The surface this nanobody covered, on a bacterial cyclic nucleotide-binding domain-containing protein, was a largely hydrophobic patch of strands, bordered by loops, a helix and the target's charged N-terminal segment. Every structure and outcome below was computed, not measured in an assay.

Target sequence: MEIIERTEEIKEKVKNTGIFKYIPEEDFKAVEKFINIIRFRKGETVISEGEITGGMFMVMKGKVEVIKNNVKIAELEEGEIFGESDILLNRNASATIKSAEDDTQIIYIIRGGIENLEKSNPSFTTIFYKNIAKTALTRLINLDKEYVKIMEKFQEMKQKEELSKLREKIFKSKE

Starting nanobody: DVQLQASGGGSVQAGGSLRLSCVASQNILYLNAMGWYRQVPGSQRERVALILNLLAFYAGSVEGRFTISRDNAKNSIYLQMNNLKPEDSAVYYCRAYSNEPYWGQGTQVTVSS

The predicted pose of the binder on its target:
């Protein structure tokens, strides 16, 4: 992984990524110093489950995988946010995040930078929290769907087990 | 401009420990990425560890053996190097990322068999 320097080209790309598209120019200049861009190779870890991250992340280029208990549970693409549990709930990282592609580029915003924007730009607060709420709700909806699938599979397995026990009982009674 | 002063190098036997320090002239540590690089003669500088706010990243060859940390009150970052190997022998450089890169003076680490 490498730190990408904040050239004018890179700053312009950040301004056109995700929620930053809605931030006025003057406010963006105030937060530039809190923004860091990190480049990853495929398979490199961005966040390990359980770590204190101290900020929020956004995918600027490429894709990351969300891994919990060694199971891939999601992919995040350009403009998508992660690490919000630290900012909102003061909790350690809930999952491991790994780069899914070479040249994946991640924006990292320090907690202090986010707090500064909340104070200096109330319209940012509205956009920021709305996007986080949408992300959390979307993830919850997907989790509910997966839970239903797992419960259906579990009931199918139990039914098959009971049928196997019945077949065994019948087979033994004939001999 | 940011000025960086690295120190703490020396000679140790394999399996030993050293702690490197880097003092910055300005209080920028928690706002910017900082880290440690190392270089052997004839090779490019290789990244050893980076710290950015509370995030720490390590080269695979040192993960589990080296720990980067910072102390904002002292405007300093540290590299705790444990279980040192001869392969860790190099000049170690402190670096800061801002609008442009800043480098400290190197400090020599020598690990003997």
């Amino acid at each position: 992984m490498e730190i990408i320097e904040r050239t004018e080209e890179i700053k312009e790309k950040v301004k056109n990524t995700g929620i930053f598209k809605y931030i006025p120019e003057e406010d963006f200049k105030a937060v530039e110093k809190f923004i860091n861009i990190i480049r990853f190779r495929k398979g490199e870890t961005v966040i390990s489950e359980g770590e204190i991250t101290g900020g929020m992340f956004m995918v600027m280029k490429g894709k990351v995988e969300v891994i919990k208990n060694n199971v891939k549970i999601a992919e995040l693409e350009e403009g998508e946010i992660f690490g919000e549990s630290d900012i909102l709930l003061n909790r350690n990282a809930s999952a491991t995040i790994k780069s899914a592609e070479d040249d994946t580029q991640i924006i990292y915003i320090i907690r202090g930078g986010i707090e500064n924007l909340e104070k200096s730009n109330p319209s940012f607060t509205t956009i920021f929290y709305k996007n986080i709420a949408k992300t959390a709700l979307t993830r919850l909806i997907n989790l509910d769907k997966e839970y239903v699938k797992i419960m259906e599979k579990f009931q199918e397995m139990k039914q098959k087990e009971e049928l196997s026990k019945l077949r065994e009982k019948i087979f033994k009674s004939k001999e | 401009d940011v000025q960086l002063q690295a120190s703490g190098g020396g000679s140790v036997q394999a399996g030993g420990s050293l702690r490197l320090s880097c003092v910055a002239s300005q209080n920028i540590l928690y706002l910017n990425a900082m880290g440690w690089y190392r270089q052997v003669p004839g090779s490019q500088r290789e990244r050893v560890a980076l710290i950015l706010n509370l995030l720490a990243f390590y080269a695979g060859s040192v993960e589990g053996r080296f720990t980067i940390s910072r102390d904002n009150a002292k405007n300093s970052i540290y590299l705790q190097m444990n279980n040192l190997k001869p392969e860790d022998s190099a000049v170690y450089y402190c670096r800061a990322y801002s609008n442009e890169p800043y480098w400290g003076q190197g400090t020599q680490v020598t690990v003997s068999s």

Numbering runs sequentially along each chain, not by an antibody scheme. At the start, binder CDR2 residues L52, N53, L55 and F57 lay across target I38, F40, F57, Y108 and I110 (both chains have an F57). CDR1 touched target R6, F34 and N36, while CDR3 met target I3 and E5. Each variant was made from the working design, meaning the best one so far.

Our model estimated that L52->K/Y97->F greatly diminished binding. Binder L52 had rested against target N36, I38 and Y108, and binder Y97 against target I3. The variant could not be placed reliably. A lysine charge among hydrophobic strand residues seemed the likelier problem, though the loss of the tyrosine hydroxyl was not tested separately.

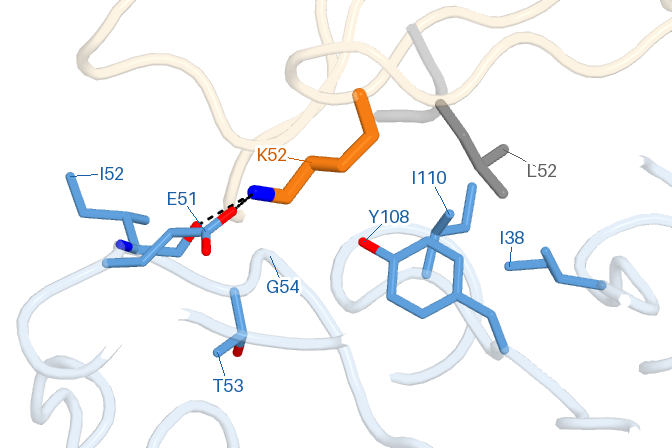
L52->K near target I38, Y108 and I110, with the old side chain gray, the new one orange and target residues blue. The close-ups each come from a single predicted structure, whose polar contacts are dashed; only those that persist from model to model count as bonds in the text.

The predicted consequence of Y97->R/P101->T was much weaker binding. These CDR3 residues had touched target I3 and E5, respectively, and no dependable pose emerged without them. Losing an aromatic surface or loosening the proline-constrained loop could have been responsible.

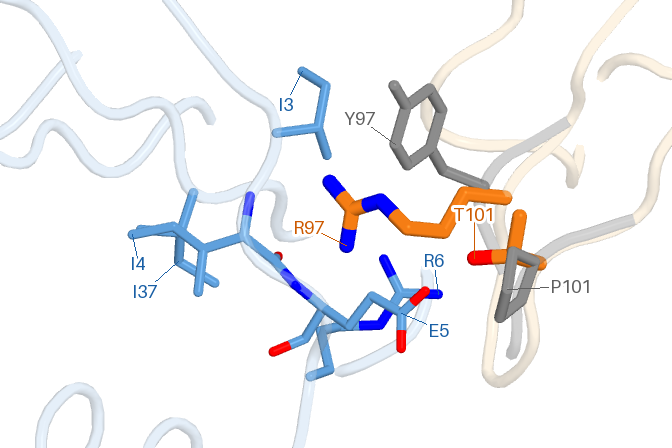
Y97->R/P101->T laid onto the earlier design's pose, beside target I3, E5 and R6.

The L52->N/R95->H variant was expected to bind far less tightly than the working design. It put a polar amide where binder L52 had met the strands, and removed the arginine that formed a salt bridge with target E5. Either loss could have mattered, and the resulting pose was too uncertain to interpret.

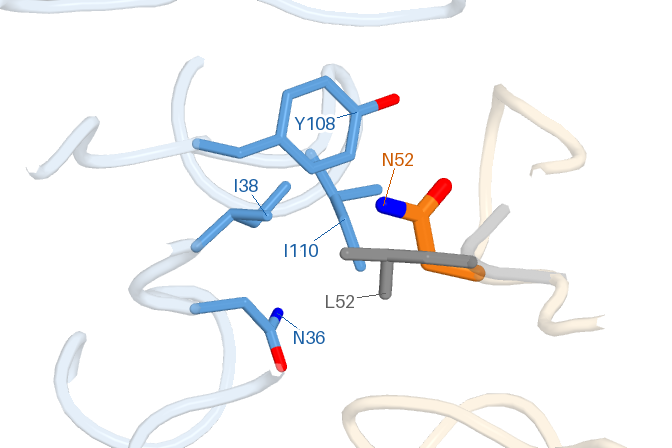
L52->N laid onto the earlier design's pose, near target N36, I38, Y108 and I110.

For Y97->W, the prediction was a regression from the working design. Tryptophan contacted target I3, as tyrosine had. Binder L55 also gained a contact with target E51, and binder S98 a backbone hydrogen bond to target R6, so the contacts did not explain the decline.

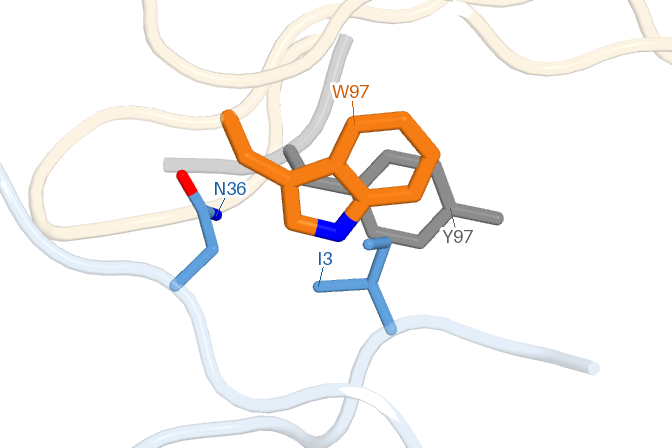
Y97->W beside target I3 and N36.

Our model estimated that L54->I left binding about unchanged. This CDR2 leucine had touched target G54, and isoleucine reached I52 and T53 in the same loop as well. The two similarly sized hydrophobic side chains apparently served equally well, and leucine stayed.

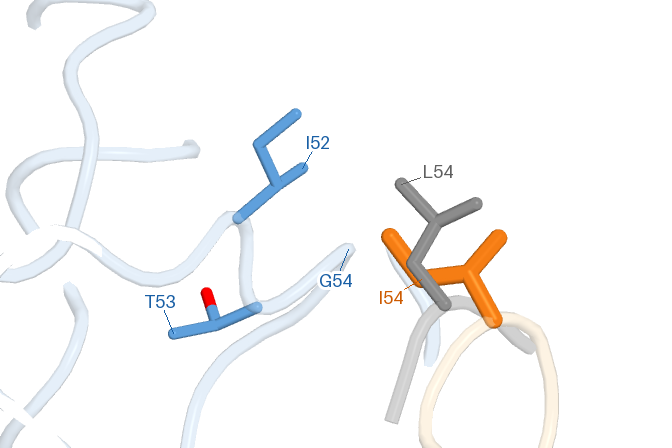
L54->I with target I52, T53 and G54.

The computed consequence of L31->R/E100->L was roughly preserved binding. In CDR1, arginine kept the backbone hydrogen bond to target N36 but traded contact with target F34 for the like-charged K33. In CDR3, E100 had only grazed target E5, and leucine found no stable partner. Binder L54 picked up target T53, while binder P101 lost target E5. These small changes may have balanced out, and neither edit was kept.

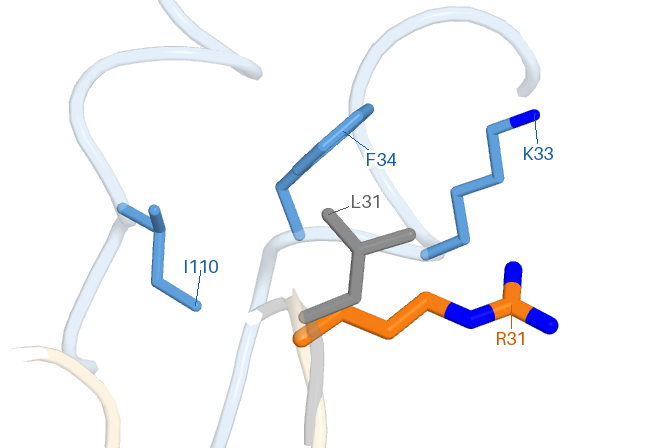
L31->R near target K33, F34 and I110.

The L55->V variant was predicted to bind much less tightly than the working design. Binder L55 had nestled against target T53, F57 and Y108, and with valine there was no trustworthy pose. Valine is also hydrophobic, but shorter and branched nearer the backbone, which suggested that this position needed reach.

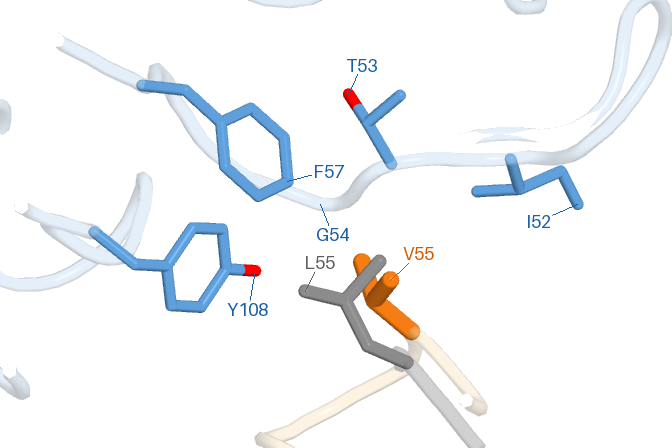
L55->V near target T53, F57 and Y108.

For N32->Y/L55->Y, the prediction was an improvement, and this variant became the working design. In CDR1, position 32 exchanged a hydrogen bond to target R6 for packing against target F34. Binder Y55 lay among target M1, I38, F40 and F57 and hydrogen-bonded to the backbone of target V46. Tyrosine plausibly suited that site by offering a broad ring with a polar tip.

The whole pose shifted too. Binder L31 gained target G112, binder L52 gained target I110, and framework R47 swapped its hydrogen bond to target M1 for a salt bridge with target E5. Binder A33 and L50 lost their contacts with target I3 and M1, respectively. Neither edit could be credited alone.

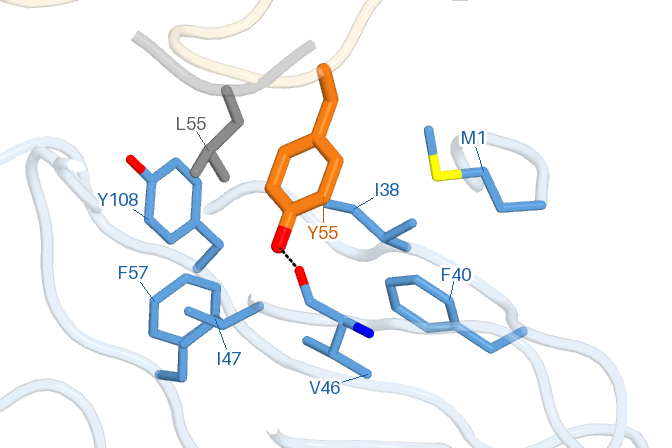
L55->Y among target M1, I38, F40, V46 and F57.

Our model estimated that Y55->L/F57->M sharply diminished binding. Leucine only brushed target V46 and E51, giving up the tyrosine's packing and hydrogen bond. Binder F57 had covered target M1, E2, I3 and I38, whereas methionine retained only M1. Despite some gains elsewhere, binder L52 also lost target N36 and I110, and binder N53 its hydrogen bond to target Y108. Removing both rings probably unsettled CDR2.

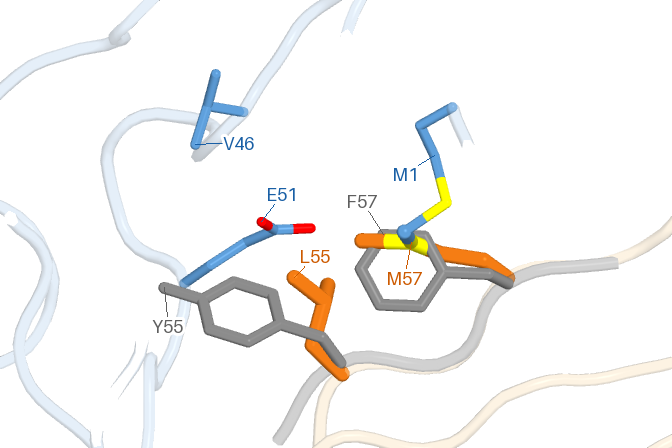
Y55->L/F57->M near target M1, V46 and E51, with the old binder laid onto the new pose.

The predicted consequence of N53->P was stronger binding, and the edit was carried forward. Asparagine had hydrogen-bonded to target Y108 and the backbone of target G54. Proline made neither bond but still sat against target Y108 and I110, while binder L52 lost contact with target I38. The contacts alone did not explain the gain. Proline may have steadied CDR2 in a suitable shape, or better matched its nonpolar neighbors.

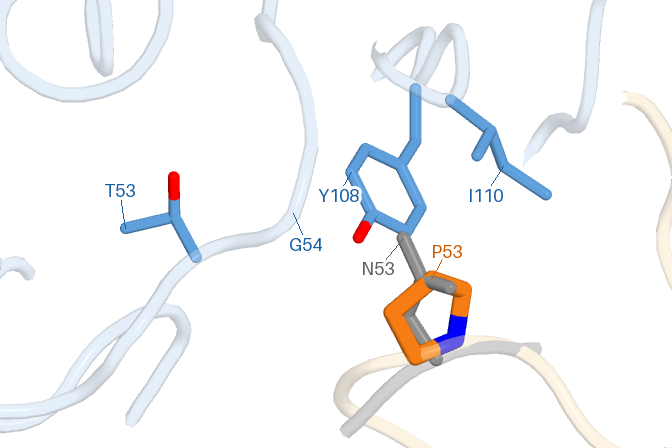
N53->P beside target T53, G54, Y108 and I110.

The L29->D/Y30->D variant was expected to bind far less tightly than the working design. In CDR1, L29 had only skimmed target I110, but Y30 had lain against target G112 and shared a backbone hydrogen bond with it. D29 scarcely reached that glycine, and D30 held no lasting contact. Binder L31 lost target F34 and G112, and target I110 lost binder L52 while gaining Y32. Two adjacent negative charges, both costly to bury, may have drawn the loop away.

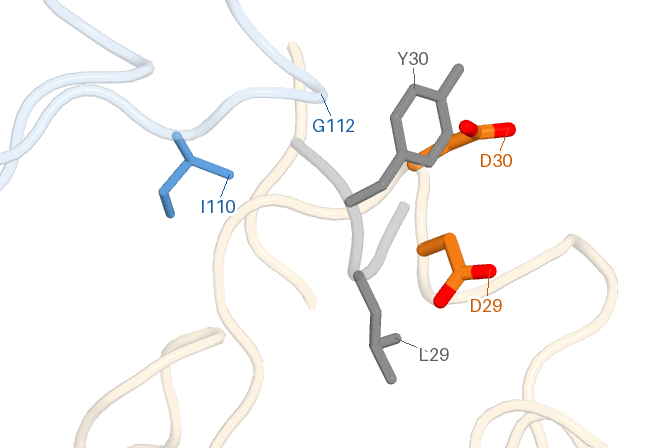
L29->D/Y30->D near target I110 and G112.

For L54->F, the computed result was a step back from the working design. By then binder L54 lay against target E51, T53 and F57. Phenylalanine kept the first two but met target I47 in place of F57, and neighboring binder Y55 lost its contact with target Y108. The bulkier ring may have disturbed how that tyrosine sat.

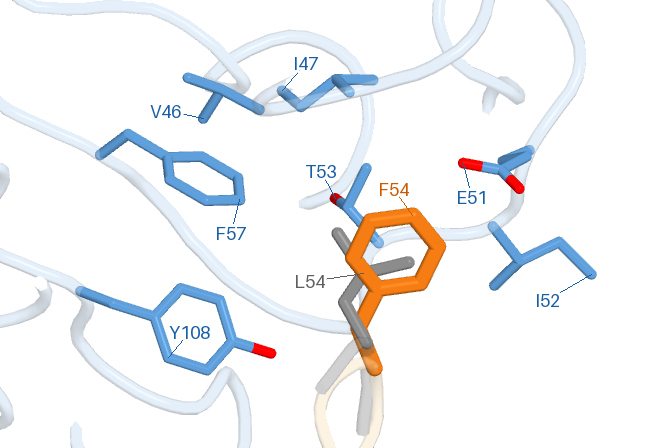
L54->F among target I47, E51, T53, F57 and Y108.

Our model estimated that Y55->F/F57->H diminished binding. Binder F55 retained the hydrophobic contacts but, lacking a hydroxyl, lost the hydrogen bond to target V46. Binder H57 gained a hydrogen bond to the backbone of target M1 and let go of target I38. New contacts from binder R47 and L52 evidently did not compensate. The missing hydroxyl, the more polar ring at 57, or both could have been the cause.

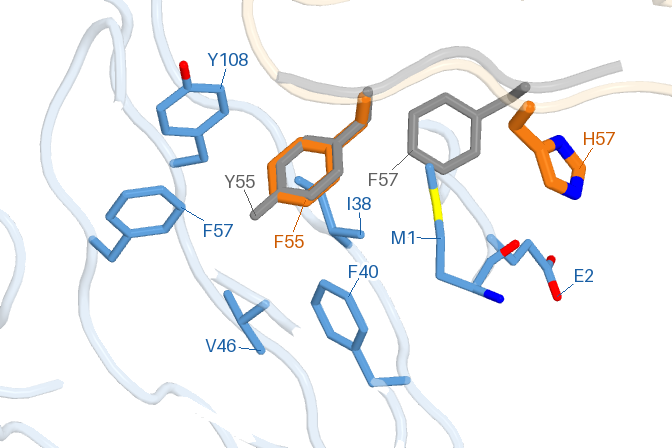
Y55->F/F57->H with target M1, E2, I38, F40 and V46.

The modelled consequence of Y55->D was greatly weakened binding. Tyrosine had contacted target M1, I38, F40, F57 and Y108, and the aspartate variant had no reliable placement. A short, charged side chain would probably leave that hydrophobic site unfilled.

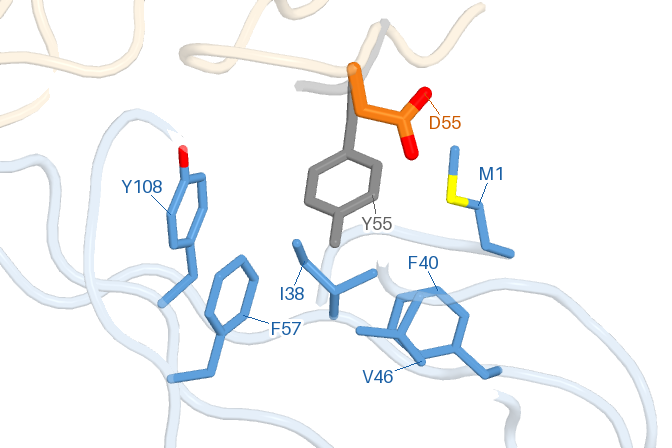
Y55->D laid onto the earlier design's pose, among target M1, I38, F40, F57 and Y108.

For L29->I, the prediction was essentially no change from the working design. Leucine had made only glancing contact with target I110, and isoleucine made no consistent contact. A conservative swap at the rim likely had little to alter, and it was not kept.

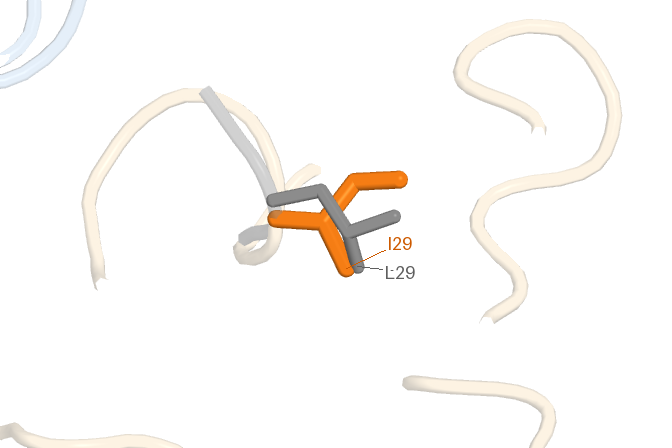
L29->I, with no target residue close enough to be drawn.

The best design overall carried N32->Y/N53->P/L55->Y. It was predicted to bind far better than the start, with a confidently modelled interface.

Final nanobody: DVQLQASGGGSVQAGGSLRLSCVASQNILYLYAMGWYRQVPGSQRERVALILPLYAFYAGSVEGRFTISRDNAKNSIYLQMNNLKPEDSAVYYCRAYSNEPYWGQGTQVTVSS

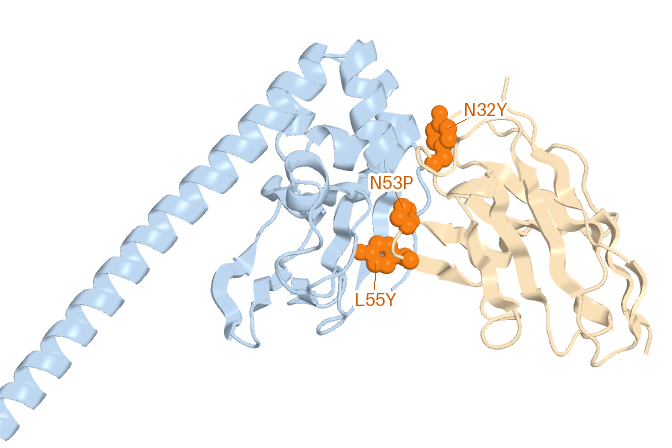
The final complex, with the target pale blue, the binder pale orange and the side chains changed from the start as orange spheres.

On this target, the predictions favored a hydrophobic CDR2 spread over the strands. Binder position 55 did best as tyrosine, reaching target I38, F40, F57 and Y108 and hydrogen-bonding to the V46 backbone. Around it, the favored binder had L52 and P53 against target Y108 and I110, a medium aliphatic side chain at 54, and F57 over the target's N-terminus. In CDR1, Y30, L31 and Y32 covered target K33, F34 and G112, although the benefit of Y32 was never separated from that of Y55. Polar support came from binder R47 pairing with target E5, and from CDR3 backbone hydrogen bonds to target R6.

The predictions argued against short or charged side chains at binder position 55, phenylalanine at 54 and tryptophan at 97. On the weaker evidence of paired edits, they also disfavored polar or charged residues at 52, aspartates at 29 and 30, and replacing the phenylalanine at 57. Extra contacts and hydrogen bonds did not by themselves mean better predicted binding.